The target is the phage major capsid protein from Lachnospiraceae, possibly a single domain of it.

Target sequence: MSTVLELMEKRKKAWETAKAFLDSRRGSDGLISAEDNATYERMEADVVALGKEIERLQRQAAIDAELTKATSEPIKDKPGMKPGDNAHVW

Starting nanobody binder, numbered sequentially along the chain: EVQLVESGGGLVQPGGSLRLSCAASGRSISDYNMAWFRQAPGQEREFVAGIDRKEGTRLYADSVRGRFTNSRDNSKNTLYLQMNSLRAEDTAVYYCAAIDSDLMFPLLDPDDYDYWGQGTLVTVSS

In silico complex, binder last:
């Protein structure tokens, strides 16, 4: 879906940005300042937040697919269908 | 929708200082991540400085770190860029930009910003 694809691209870009920042600020001892670490952790929080939203959207799509599959079964919509089988489900 | 108008550009000698202003109307700047970008002739727009709305985290391009200071004045609905120790390579049109997002990563990429000012020219020349 286009929204999930957009979020996946944003997450990839956010992570590439966070890595580049960390690498650019890392000293010869492999460490960064407390201020730069706070900035990096803020960037990392974006990556985590995007990941959570992607997972939510994927879970919603799976639920929608299951409910649509159950609603659209030919037997329920053809000979033998009972009253109420055409109701929208969630 | 927010409208942005930059001002404060001009001609300055190397080593000099300028303060750019980005006055906003229509909506509060506290609703947006805000950034400064610049564009020299024949170059792509380049991130200069940004501030996120959620925690006020400031980020600077390495080329300006220690010389430029980005700040907000919510009471005047204005974003400022204090530019010190100016160099010839700082010559560019400077743009103010805003995006309605809680995510910090848009601060760095001009393609992620929805609202832009018209730009103000800064020329650093002896």
């Amino acid at each position: 879906m286009s929204t999930v694809l957009e979020l996946m691209e944003k997450r990839k870009k956010a992570w590439e940005t966070a890595k580049a920042f960390l690498d650019s600020r890392r000293g010869s001892d492999g460490l960064i300042s407390a201020e730069d670490n706070a900035t990096y952790e803020r960037m990392e929080a974006d990556v985590v937040a995007l990941g959570k939203e992607i997972e939510r959207l994927q879970r919603q799509a799976a639920i929608d697919a299951e409910l649509t599959k159950a609603t659209s079964e030919p037997i329920k919509d053809k000979p033998g269908m009972k009253p109420g089988d055409n109701a929208h489900v969630w | 929708e927010v409208q942005l108008v930059e001002s404060g550009g001009g001609l300055v000698q190397p080593g000099g200082s300028l303060r750019l202003s980005c006055a906003a109307s229509g909506r509060s700047i506290s609703d947006y991540n805000m950034a400064w970008f610049r564009q020299a002739p024949g170059q792509e727009r380049e991130f200069v400085a940004g501030i996120d709305r959620k925690e006020g985290t400031r980020l600077y391009a390495d080329s300006v770190r220690g010389r430029f200071t980005n700040s907000r004045d919510n009471s005047k609905n204005t974003l400022y860029l204090q530019m010190n120790s100016l160099r010839a390579e700082d010559t560019a049109v400077y743009y103010c930009a805003a995006i309605d997002s809680d995510l910090m990563f848009p601060l760095l990429d001009p393609d992620d910003y929805d609202y832009w000012g018209q730009g103000t020219l800064v020329t650093v020349s002896s």

All structures and binding effects here are computed predictions, not measurements.

## Variant 1: position 106

Predicted binding improves after p.Pro106Val, and the swap enters the working design. Neither side chain at this CDR3 position makes lasting contact with the target, but the binder's neighbouring Phe105 gains packing against target Thr17 and Asp46. Removing proline's backbone constraint may let that ring settle more closely.

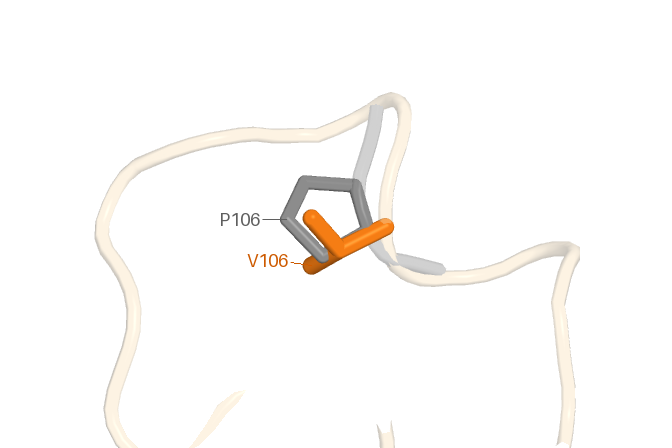
Close-up of p.Pro106Val, with the old side chain gray and the new one orange; target residues, blue in these close-ups, are too distant to appear. Dashes in these pictures mark polar contacts in a single prediction; a bond that most other predictions lack is treated as absent in the text.

## Variant 2: positions 55 and 103

Flag on p.Glu55Arg with p.Leu103His: a large predicted affinity loss. In the working design, CDR2 Glu55 lies against target Arg42, and CDR3 Leu103 against target Asp46 and Leu50. The variant cannot be placed reliably on the target. Charge repulsion from Arg42 or a polar ring beside Leu50 could be responsible.

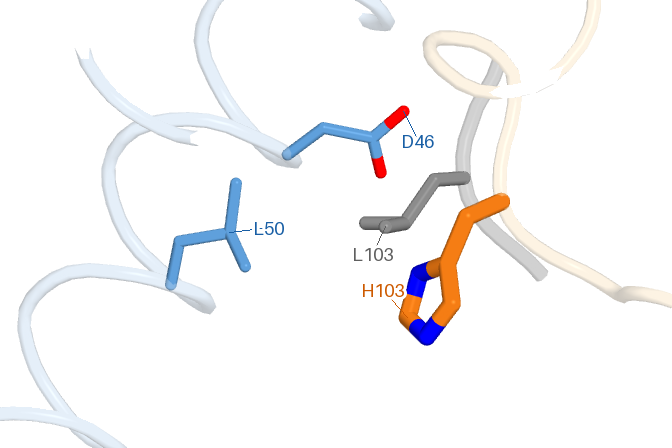
Close-up of p.Leu103His with target Asp46 and Leu50.

## Variant 3: position 59

The p.Leu59Asn variant is predicted to perform far worse than the working design. Leu59 in CDR2 rests on target Phe21 and Met43, and with asparagine no dependable binding mode emerges. In this version of the binder, a small polar amide may be unable to replace that hydrophobic contact.

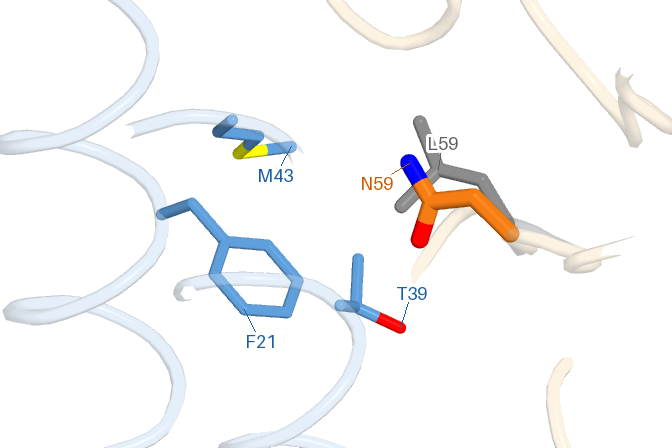
Close-up of p.Leu59Asn with target Phe21, Thr39 and Met43.

## Variant 4: positions 102 and 104

Predicted binding deteriorates sharply after p.Asp102His and p.Met104Ser. In CDR3, Asp102 makes a backbone hydrogen bond with target Arg42, while Met104 covers target Arg42 and Met43 and makes one with Asp46. The variant's placement is uncertain. Serine offers little packing surface and histidine removes a negative charge, so either could contribute.

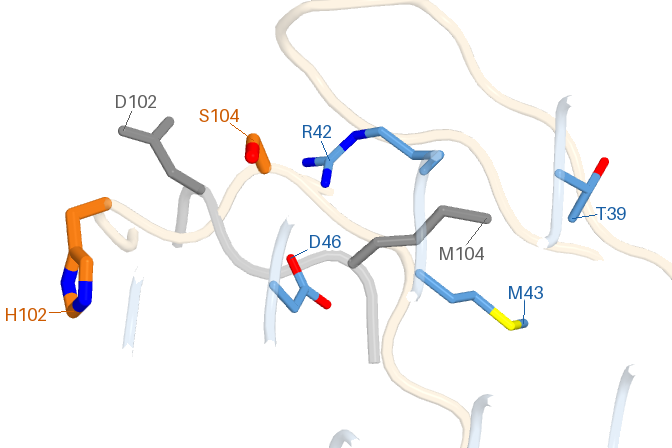
Close-up of p.Met104Ser and p.Asp102His, laid onto the earlier design's pose, with target Thr39, Arg42, Met43 and Asp46.

## Variant 5: positions 104 and 105

Flag on p.Met104Ser with p.Phe105Met: a steep drop in predicted affinity. The binder's Phe105 normally nestles among target Lys10, Lys13, Ala14, Thr17 and Asp46, next to the contacts of Met104. No convincing complex forms. Shrinking both residues probably removes too much packing, though their shares cannot be separated.

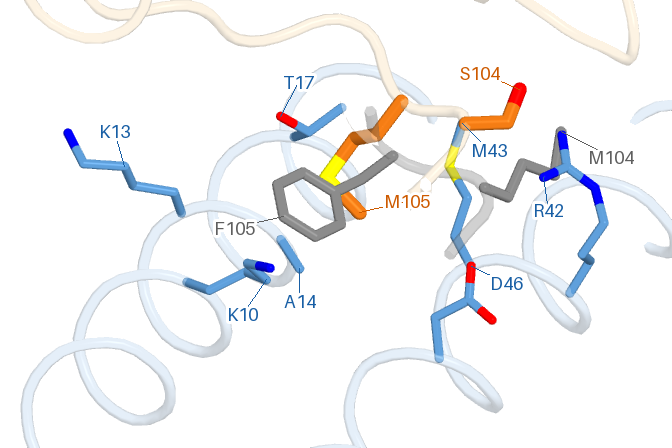
Close-up of p.Phe105Met and p.Met104Ser with target residues including Lys13, Ala14, Arg42 and Met43.

## Variant 6: position 105

The p.Phe105Pro variant is expected to bind much more weakly than the working design. It finds no reliable position on the target. Proline lacks both the aromatic ring and a backbone NH, so it likely sacrifices the packing around target Ala14 and the backbone hydrogen bond to target Asp46.

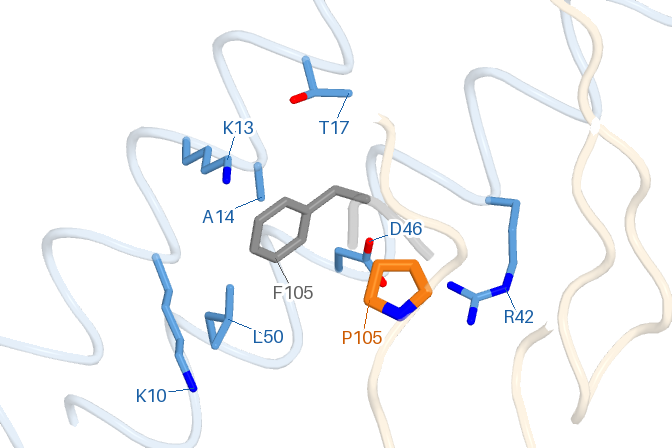
Close-up of p.Phe105Pro, laid onto the earlier design's pose, with target residues including Lys10, Ala14, Thr17 and Asp46.

## Variant 7: positions 58 and 102

Computed binding deteriorates greatly after p.Arg58Lys and p.Asp102Tyr. Arg58 in CDR2 only grazes target Thr39, whereas Asp102 has its backbone bond to target Arg42. The variant has no trustworthy placement. Since lysine is a conservative swap, suspicion falls on the bulky tyrosine, but neither is tested alone.

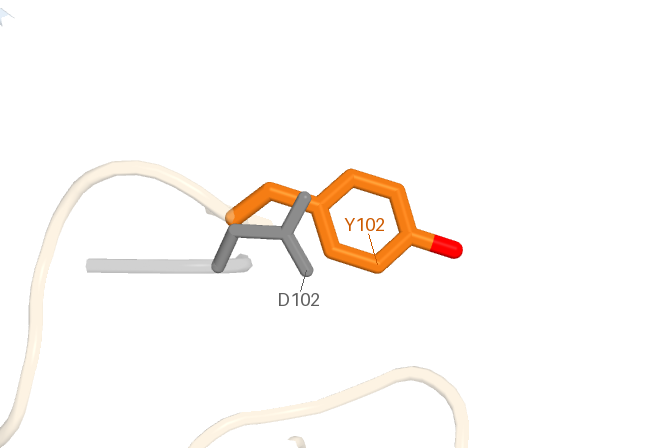
Close-up of p.Asp102Tyr, with no target residue near enough to draw.

## Variant 8: position 109

Flag on p.Asp109Asn: a predicted affinity loss. Asp109 in CDR3 lies against target Lys13 and forms a salt bridge with it, while asparagine only brushes that lysine. The two side chains are similar in size, which suggests that the negative charge holds the contact.

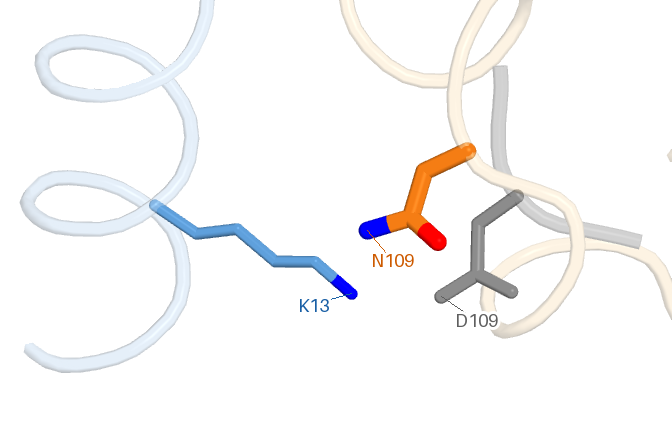
Close-up of p.Asp109Asn with target Lys13.

## Variant 9: positions 105 and 109

With p.Phe105Trp and p.Asp109Glu, the variant is predicted to fare far worse than the working design. Both original residues touch target Lys13, and no credible complex emerges once they are enlarged. Tryptophan may overfill the space near target Ala14, or the longer glutamate may misplace the salt bridge.

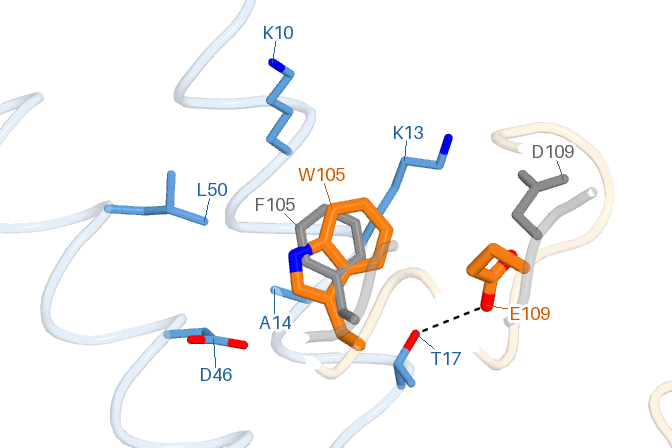
Close-up of p.Phe105Trp and p.Asp109Glu with target residues including Lys10, Lys13, Ala14 and Thr17.

## Variant 10: positions 108 and 112

Predicted binding falls steeply after p.Leu108Glu and p.Asp112Ile. In CDR3, Leu108 lightly touches target Thr17, and Asp112 forms a second salt bridge with target Lys13. The variant's binding mode is unresolved. Isoleucine cannot pair with lysine, and glutamate adds charge at a nonpolar contact, either of which might be costly.

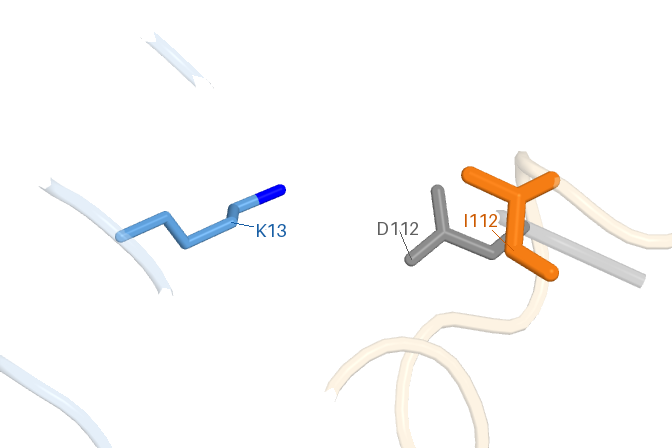
Close-up of p.Asp112Ile with target Lys13.

## Variant 11: positions 104 and 113

Flag on p.Met104Phe with p.Tyr113Met: a predicted affinity gain, so both swaps join the working design. Phe104 keeps methionine's packing on target Arg42 and Met43 and the backbone bond to Asp46, and also reaches target Thr39. CDR3 position 113 makes no persistent contact before or after. The broader ring is a plausible cause, though it is not isolated. The gain comes despite a lost salt bridge between binder framework Asp62 and target Arg25.

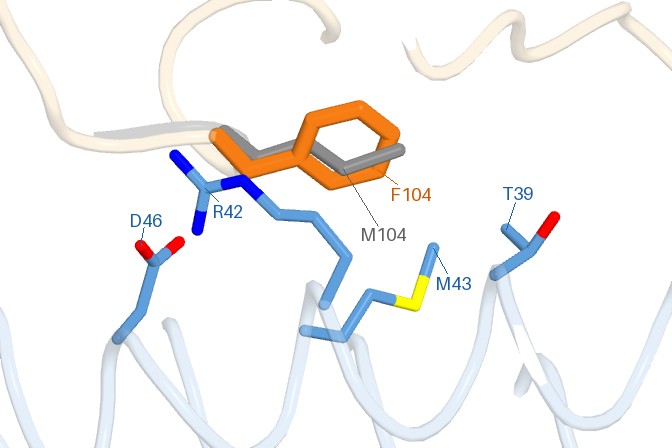
Close-up of p.Met104Phe with target Thr39, Arg42, Met43 and Asp46.

## Variant 12: position 104

The p.Phe104Asn variant performs far worse than the working design in the predictions. The ring's contacts give way to a glancing touch on target Glu44, and the binder shifts. In CDR2, Thr57 leaves target Arg42, and Leu59 leaves target Phe21 and Met43. A large hydrophobic residue at 104 appears to anchor both loops, consistent with the earlier serine variants.

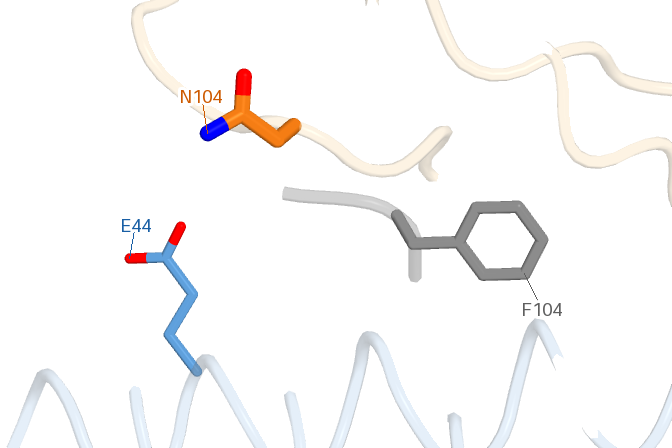
Close-up of p.Phe104Asn with target Glu44, the old binder laid onto the new pose.

## Variant 13: positions 103 and 105

Modelled binding deteriorates severely after p.Leu103Tyr and p.Phe105Glu. The binder's Leu103 and Phe105 both pack against target Asp46, and the variant cannot be positioned with any certainty. Glutamate may be repelled by that aspartate, while tyrosine may fit poorly beside target Leu50.

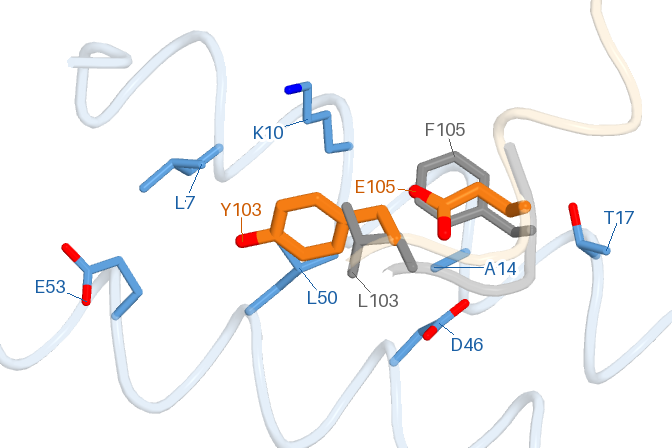
Close-up of p.Phe105Glu and p.Leu103Tyr, laid onto the earlier design's pose, with target residues including Lys10, Asp46 and Leu50.

## Variant 14: positions 105 and 112

Flag on p.Phe105Arg with p.Asp112Ser: a predicted decline in affinity. Arg105 keeps the packing on target Lys13, Ala14 and Thr17 and the backbone bond to Asp46, and adds a hydrogen bond to Thr17. However, it no longer packs against Lys10 or Asp46. Ser112 leaves the interface, and the salt bridges from binder positions 109 and 112 to Lys13 both disappear. Arginine's long chain seems to replace the ring only in part, and the lost charge pairs may also account for the decline.

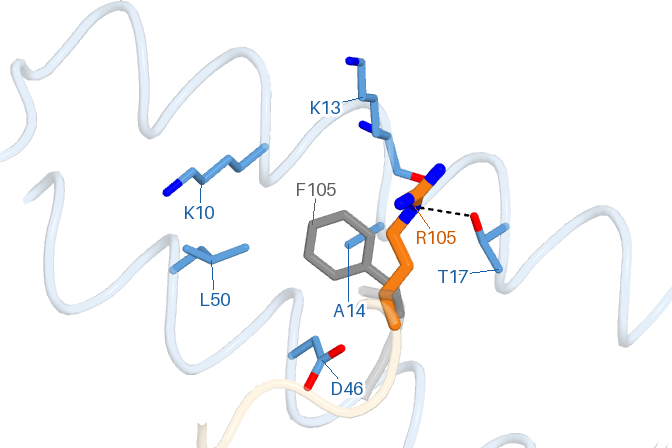
Close-up of p.Phe105Arg with target residues including Lys13, Ala14, Thr17 and Asp46.

## Variant 15: positions 58 and 59

With p.Arg58Ser and p.Leu59Asn, the variant is predicted to outperform the working design, and both swaps are kept. Where Arg58 skimmed target Thr39, Ser58 makes a backbone hydrogen bond to it. Asn59 retains target Met43 and trades Phe21 for Thr39, which the binder's Phe104 stops contacting.

The same asparagine is heavily penalised in variant 3, so context matters. Serine may let CDR2 approach Thr39 in a way that suits it, but the intervening swaps at 104 and 113 could also contribute.

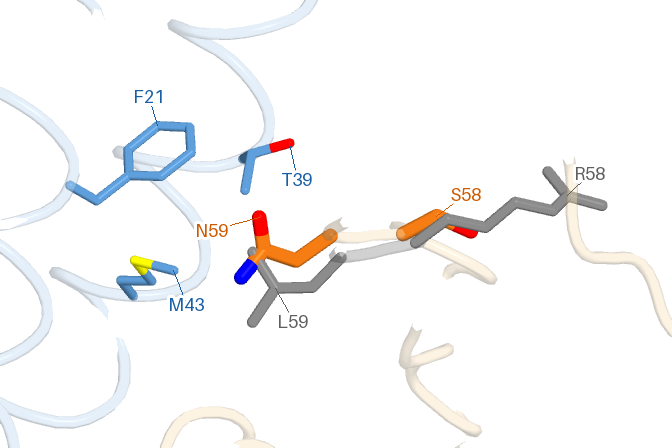
Close-up of p.Leu59Asn and p.Arg58Ser with target Phe21, Thr39 and Met43.

## Variant 16: positions 58 and 103

Predicted binding deteriorates drastically after p.Ser58Phe and p.Leu103Arg. Both positions contact the target in the working design, at Thr39 and at Asp46 and Leu50 respectively, and the variant yields no dependable complex. Phenylalanine may crowd the backbone bond to Thr39, and arginine may be a poor partner for hydrophobic Leu50.

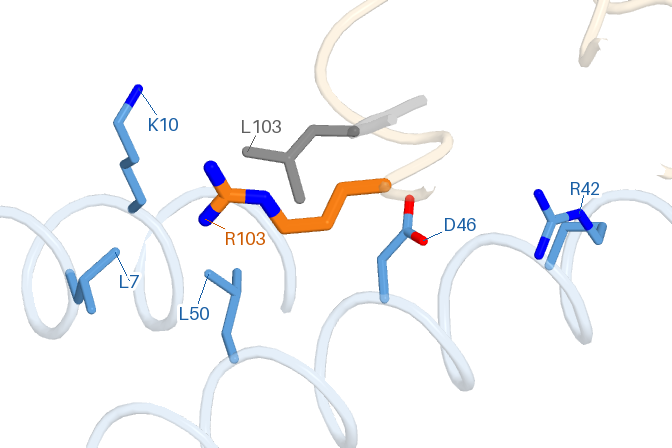
Close-up of p.Leu103Arg with target residues including Arg42, Asp46 and Leu50.

## Variant 17: positions 57 and 103

Flag on p.Thr57Phe with p.Leu103Tyr: a major predicted affinity loss. Phe57 extends threonine's contact with target Arg42 to Ala38 and Thr39, and Tyr103 still lies on target Asp46 and Leu50. Elsewhere, binder Asp52 stops packing against Arg42, Ser58 loses its bond to Thr39, and Phe105 loses Thr17. The added bulk may prop the loops away from their previous contacts.

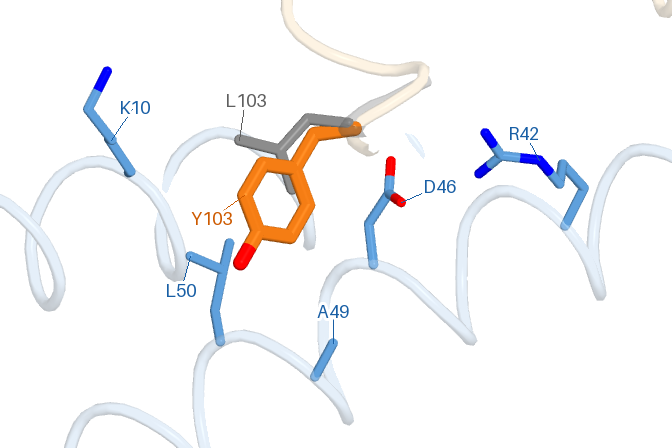
Close-up of p.Leu103Tyr with target residues including Asp46, Ala49 and Leu50.

## The resulting design

Variant 15 is the best overall, carrying p.Arg58Ser, p.Leu59Asn, p.Met104Phe, p.Pro106Val and p.Tyr113Met. It is predicted to bind far better than the starting nanobody, with moderate confidence in the modelled interface.

Final sequence: EVQLVESGGGLVQPGGSLRLSCAASGRSISDYNMAWFRQAPGQEREFVAGIDRKEGTSNYADSVRGRFTNSRDNSKNTLYLQMNSLRAEDTAVYYCAAIDSDLFFVLLDPDDMDYWGQGTLVTVSS

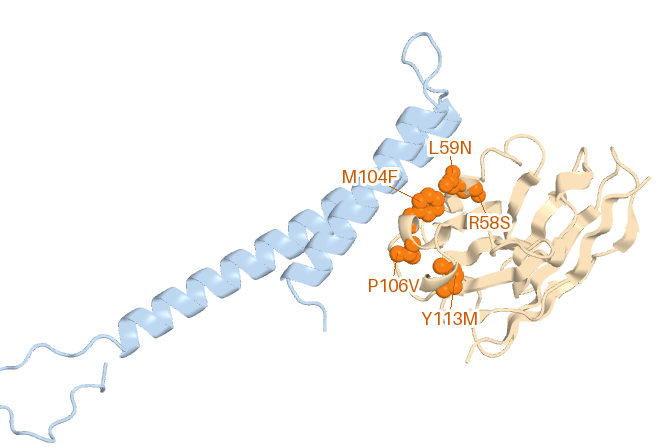
The final complex, with the target pale blue, the binder pale orange and side chains that differ from the start as orange spheres.

## What this target wants

The predictions favor a hydrophobic CDR3 stretch lying across the target's helices: Leu103 on target Leu50, Phe104 on Arg42 and Met43, and Phe105 among Lys10, Lys13, Ala14 and Thr17. The last two also hold target Asp46 through backbone hydrogen bonds. Valine is preferred to proline at binder position 106.

Around this core, the models favor Ser58 and Asn59 together at target Thr39, and acidic residues facing the target's basic ones. Binder Asp52 and Asp102 engage Arg42, and Asp62 again pairs with Arg25 in the final model. Asp109 is preferred to asparagine near Lys13, although neither its salt bridge nor that of Asp112 stands out in the final interface.

The clearest things to avoid are a small polar residue at 104, proline at 105, and Asn59 without its accompanying swaps. Every variant that replaces Asp102, Leu103 or Asp112, or puts phenylalanine at 57 or 58, also has weaker predicted binding, but those warnings rest on paired swaps and are less certain.